Mutating a minibinder against adenine phosphoribosyltransferase

The target is adenine phosphoribosyltransferase, the salvage enzyme that converts adenine to AMP. Every structure and binding effect described here is computed rather than measured.

Target sequence: MDLKKHILNVKDFPIDGIDFKDVTPLLNDADAFAYVIDEMAKFVIECGANVVVAPEARGFLFASAVAYKSHTRFVLVRKPGKLPREVIDIEYTLEYGTNHQQMHKGDIKPGDKVVIIDDVLATGGTIEAIVKLVEMQEGKVEGVSFLIDLPALHDENLLQEYKVQKLVKY

Starting binder, 76 residues: MTKKEVLRQIFLKLRSKHEAFSFLTDQAIENAIAVFADGAELNFPDLEDDQADNFSDYLVKYGKAILRQVEKAQAQ

Computed backbone of the complex, before any changes:
């Protein structure tokens, strides 16, 4: 399937010189959305994962359906103040500031095999933070799956130690 | 121009040009400038939750492209 037909390139949005990838037409096409979920679920199964992990907010849109299709547990990563129980927290440095991501303590169990799912691979900082959260709880990240790869925004060797699925490359 | 002056112009234009970001307050713009100029934490406590989330998610994913534009503007 040609997934690019379902992704709009919004020129100069919202900042001049930066094009935004709008995935909402893909969400609004039942065949395209099902195709993406099926491909991501196949990847989860091929990795031998028993847990899908995703960050808010758009990672959730794909990961919940993937976890259902692959029959795995689904663990959330959210910004500070969003999760209601005891959390583990990781601070990570972006090229342009710092950010925090949190996961409920105990949601990853020792020996868990994890696939991380998100909508866009840009700098990879969010993924590296999630890997650390998983490893702090003695899980292992087996793979990472993205709908969209933006190779201009990361190093070519990013995530080389993992199985990586990228459904669309720009 | 300084890095902060370039960033301010970018975010002021963002607020004025796009209805989707017209919600940006002066404080949110200053917080965003501090992220890129001073390494500050991505945090927008004066915005509504989904507005803060949308803006934060954009900055996390496209912030490197923003920095490249700032560097280009400073080199001119």
């Amino acid at each position: 399937m040609d997934l690019k037909k379902h992704i709009l390139n919004v020129k100069d949005f919202p900042i001049d010189g930066i094009d935004f990838k709008d995935v909402t037409p893909l969400l609004n096409d039942a065949d395209a959305f099902a195709y993406v979920i099926d491909e991501m679920a196949k990847f989860v199964i091929e990795c031998g994962a028993n847990v899908v992990v995703a960050p808010e907010a758009r990672g959730f849109l794909f990961a919940s359906a993937v976890a259902y299709k692959s029959h795995t547990r689904f663990v959330l990563v959210r910004k500070p103040g969003k999760l209601p129980r005891e959390v583990i927290d990781i601070e990570y440095t972006l090229e342009y500031g710092t950010n925090h991501q949190q996961m409920h303590k105990g949601d990853i169990k020792p020996g868990d095999k994890v696939v991380i799912i998100d909508d866009v691979l840009a700098t990879g900082g969010t993924i590296e933070a999630i890997v650390k959260l998983v490893e702090m709880q003695e899980g292992k990240v087996e793979g990472v799956s993205f709908l969209i790869d933006l190779p201009a925004l990361h190093d070519e060797n990013l995530l080389q130690e993992y199985k990586v699925q990228k459904l669309v490359k720009y | 121009m300084t890095k902060k002056e370039v960033l301010r112009q970018i975010f002021l234009k963002l607020r004025s040009k796009h209805e989707a970001f017209s919600f940006l307050t002066d404080q949110a713009i200053e917080n965003a400038i501090a992220v890129f100029a001073d390494g500050a934490e991505l945090n927008f406590p004066d915005l509504e939750d989904d507005q803060a989330d949308n803006f934060s998610d954009y900055l996390v994913k496209y912030g490197k492209a923003i920095l490249r534009q700032v560097e280009k503007a400073q080199a001119q």

The site includes a target loop bearing hydrophobic F13, P14, I15 and I18, a hairpin around Y96, and acidic patches at D118, D119 and D155. Below, residues belong to the binder unless marked as the target's. Each step mutates the best design so far, initially the starting binder, and only predicted gains are carried forward.

Q: Step 1 makes D57→H, K61→L and Y62→W in helix 3. D57 has no steady contact, K61 forms salt bridges with target D118 and D119, and Y62 lies against target I18, F20 and L150. What happens?

A: The variant is predicted to bind far more weakly and cannot be placed reliably. Tryptophan may be too bulky here, but no mutation is tested alone.

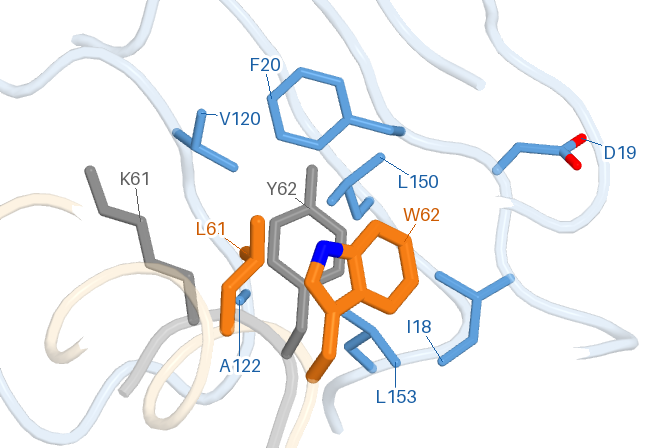
Y62→W and K61→L near target I18, F20 and L150, with old side chains gray, new ones orange and target residues blue. Here and below, any dashes link polar atoms that lie close in one sampled model; the text goes by what most predictions agree on, which may be fewer bonds.

Q: Step 2 combines V35→M in helix 2, E41→T in a loop and Y58→I in helix 3. V35 touches target Y96, E41 target H100, and Y58 target P14 and I15. How does it fare?

A: It is predicted to be neutral. M35 adds target G97, T41 only grazes the surface, and I58 loses target I15, so small changes may cancel.

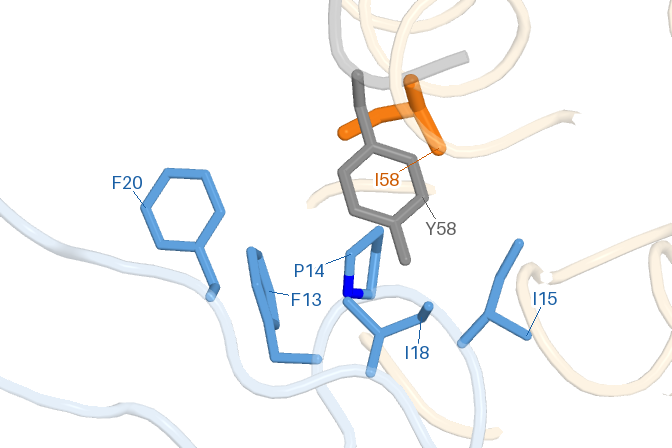
Y58→I beside target P14, I15 and I18.

Q: Step 3 pairs E41→L, beside target H100, with A65→F, where helix 3 meets target I18. What do you expect?

A: A large predicted loss, with no dependable binding geometry. Phenylalanine may not fit where alanine sits close to the target.

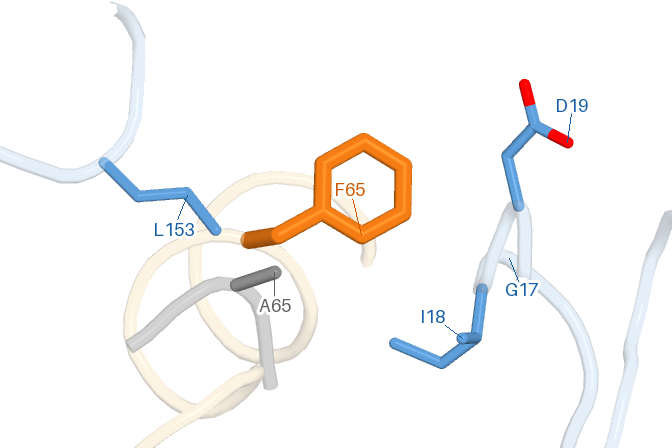
A65→F near target G17, I18 and D19.

Q: Step 4 makes V35→I, K61→Q and Q69→N. V35 contacts the target hairpin, K61 the target aspartate pair, and Q69 hydrogen-bonds to the backbone of target D16. What follows?

A: Predicted binding is much weaker. Without a trustworthy complex, contacts cannot explain why.

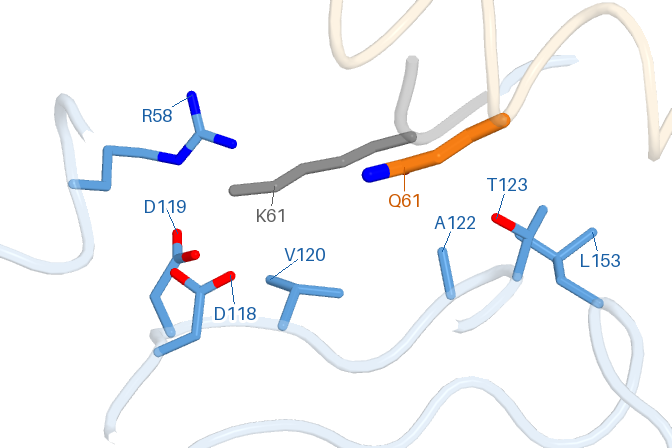
K61→Q near target R58, D118 and D119.

Q: Step 5 puts G63→L, K64→R and Q69→T in helix 3. G63 grazes target Y96, K64 rests on target E95, T123 and L153, and Q69 bonds to target D16. Which way does it go?

A: The set is predicted to be deleterious, and its placement is uncertain. Leucine may crowd the space beside the target hairpin.

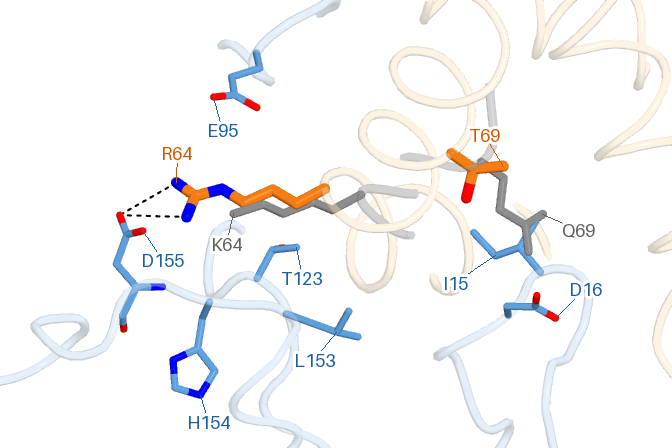
K64→R and Q69→T with target D16, E95 and L153.

Q: Step 6 makes H18→I and F21→I in the loop after helix 1. Both original residues cover target F13 and P14, and H18 hydrogen-bonds to that proline's backbone. What is the effect?

A: The predicted loss is large, and no clear arrangement emerges. Isoleucine offers neither a flat ring nor a side-chain hydrogen bond, which this patch may favor.

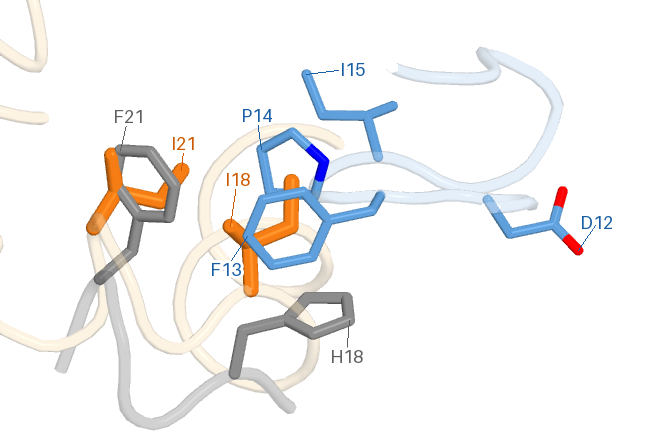
H18→I and F21→I, overlaid on the earlier pose, near target F13 and P14.

Q: Step 7 tries H18→V, D53→E and S56→A. H18 covers target F13 and P14; in helix 3, D53 pairs with target K79 and K82, and S56 brushes target K79. What results?

A: It is predicted to bind more weakly, with unresolved contacts. Losing histidine's ring and hydrogen bond is again a plausible cause.

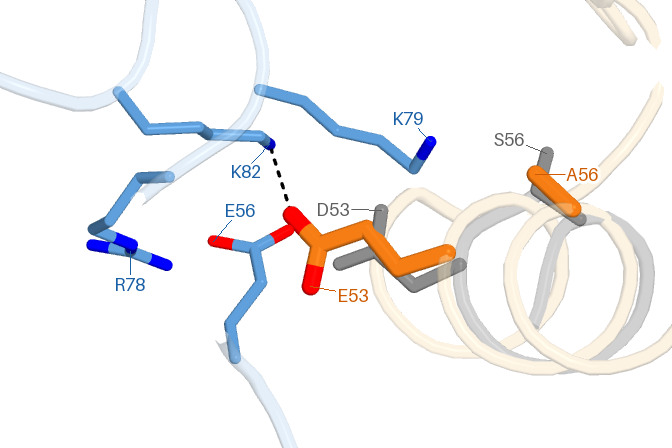
D53→E and S56→A near target E56, K79 and K82.

Q: Step 8 brings K17→I, F36→D and D57→R, one per helix. K17 pairs with target D16, F36 leans on target Y96, and D57 lacks a steady partner. Your guess?

A: Predicted binding falls sharply, leaving no settled pose. Giving up a salt bridge and aromatic packing could contribute, as could placing arginine near target R58.

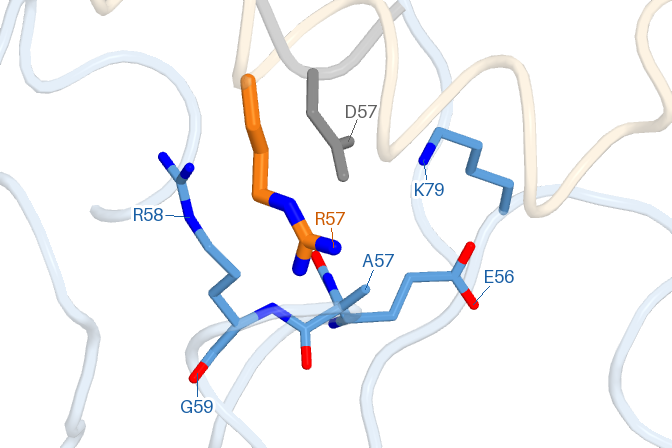
D57→R, overlaid on the earlier pose, near target E56, R58 and K79.

Q: Step 9 makes E41→Y, D53→Y and S56→P. E41 touches target H100, while D53 and S56 face target K79. How does it compare?

A: It is predicted to be strongly deleterious, and the complex is poorly defined. Proline probably disturbs helix 3, and tyrosine cannot replace aspartate's salt bridges.

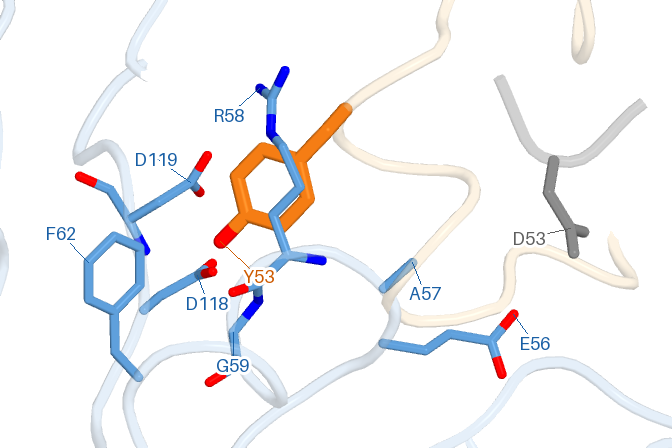
D53→Y, overlaid on the earlier pose, near target E56, R58 and F62.

Q: Step 10 pairs D57→I with L59→K in helix 3. D57 makes no lasting contact, and the L59 backbone hydrogen-bonds to target Y96. What happens?

A: Much weaker binding is predicted, with no reliable placement. The old contacts do not explain this, though replacing leucine with a charge might disturb the binder's fold.

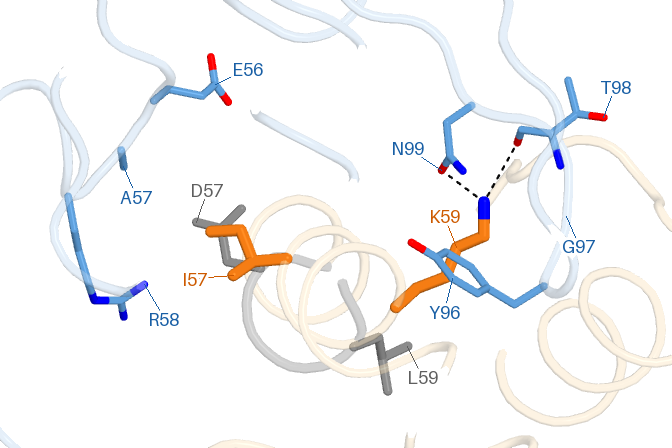
L59→K and D57→I with target R58, Y96 and N99.

Q: Step 11 combines F36→L, A40→K and D53→F. F36 meets target Y96, loop residue A40 shares a backbone hydrogen bond with target T98, and D53 pairs with target lysines. What do you expect?

A: A predicted loss, with uncertain geometry. Phenylalanine may suit those charged neighbors poorly, though the other mutations could matter too.

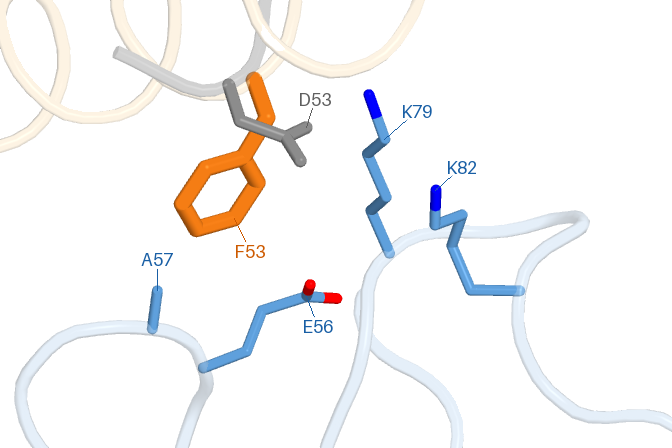
D53→F near target E56, K79 and K82.

Q: Step 12 makes F36→M, V60→I and K64→N. The F36 ring and V60 backbone engage target Y96, while K64 lies along target E95, T123 and L153. What follows?

A: This variant is predicted to bind more weakly, and its contacts are unclear. Every replacement of F36 accompanies a loss, suggesting that its ring matters.

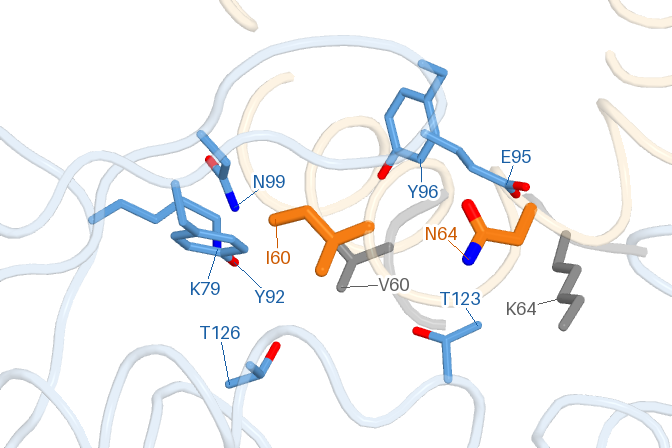
V60→I and K64→N near target E95, Y96 and T123.

Q: Step 13 pairs I10→M in helix 1 with Y58→F. Both original residues touch target I15, and Y58 also meets target P14. Which way does it go?

A: The pair is predicted to be beneficial, and this becomes the best design so far. Both positions keep their partners, while V60 gains target L94 and some other hairpin contacts disappear. Keeping the ring without its hydroxyl may suit the hydrophobic patch, but M10 could equally be responsible.

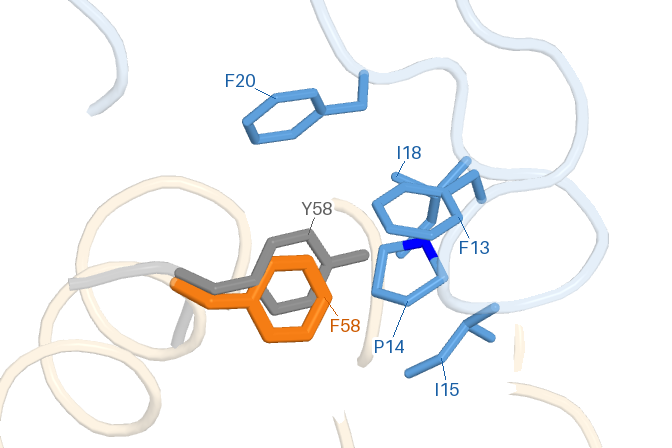
Y58→F beside target P14, I15 and I18.

Q: Step 14 adds L59→M and K61→V to that design. L59 now only grazes target Y96, and K61 pairs with target D118 and D119 near positively charged target R58. What is the effect?

A: Predicted binding is about unchanged, so neither is kept. The M59 backbone bonds to target Y96, and V61 lightly touches target V120, A122 and their neighbors. Lysine's salt bridges may barely repay the cost of burying charge near arginine, so losing them need not explain steps 1 and 4.

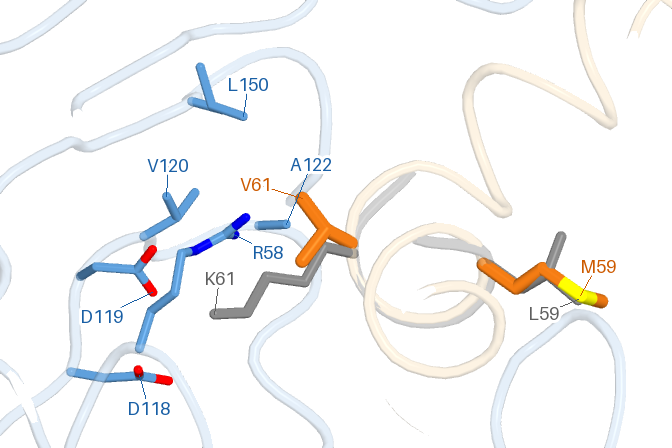
K61→V and L59→M with target R58, D118, D119 and V120.

Q: Step 15 tries H18→L, E41→I and R68→Y. H18 covers target F13 and P14, E41 lies by target H100, and R68 in helix 3 bonds to the backbone of target A152. Your guess?

A: A large loss is predicted, without a credible pose. Removing histidine is the recurring suspect, although it is never tested alone.

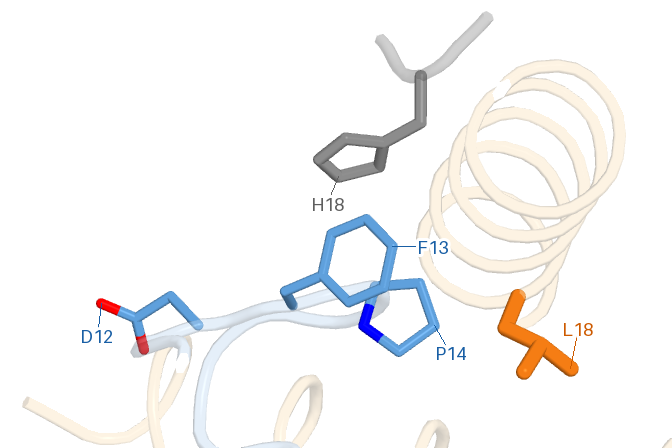
H18→L, overlaid on the earlier pose, near target D12, F13 and P14.

Q: Step 16 makes L14→M in helix 1, K64→R and R68→Q. L14 touches target P14, K64 touches target L153, and R68 bonds to target A152. How does it fare?

A: It is predicted to bind far more tightly, and all three are kept. R64 forms salt bridges with target E95 and D155 and lies against target L153 and H154. M14 adds target I15, while Q68 gives up the hydrogen bond. Arginine's longer reach and broad charged group plausibly help span the two acids. However, K64→R also appears in step 5's predicted loss, so its companions matter.

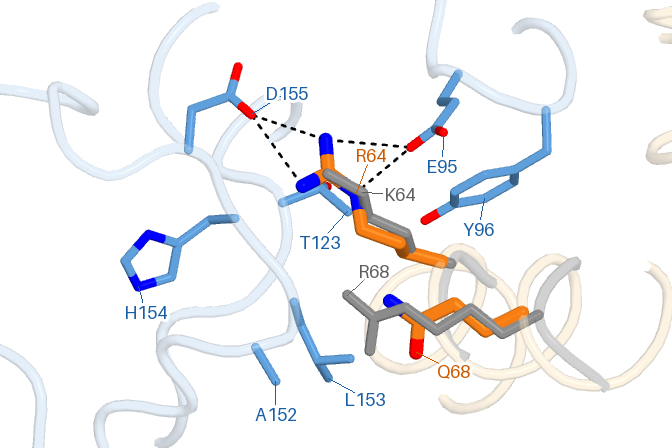
K64→R and R68→Q near target E95, A152, L153 and D155.

The best design overall comes from step 16. It carries I10→M, L14→M, Y58→F, K64→R and R68→Q, and is predicted to bind far more tightly than the start.

Final sequence: MTKKEVLRQMFLKMRSKHEAFSFLTDQAIENAIAVFADGAELNFPDLEDDQADNFSDFLVKYGRAILQQVEKAQAQ

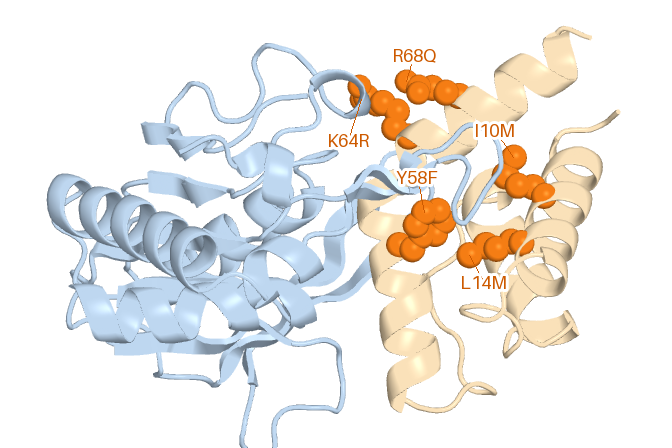
The final complex, with the target pale blue, the binder pale orange and side chains that differ from the start as orange spheres.

The predictions favor a binder that covers the target's F13 to I18 loop with methionines at 10 and 14, rings at 18, 21, 58 and 62, and a small residue at 65, while K13 and K17 pair with target D16. At the target hairpin, they favor F36 against target Y96 and backbone hydrogen bonds from A40 and L42 to target T98. Elsewhere they favor complementary charges, with D53 by target K82 and R64 between target E95 and D155. Position 61 tolerates valine in place of lysine, at least alongside M59.

They disfavor aliphatic replacements for H18, loss of the F36 ring, bulk at 63 or 65, proline within helix 3 and replacement of D53 or D57. Because every step combines mutations, each preference remains an inference.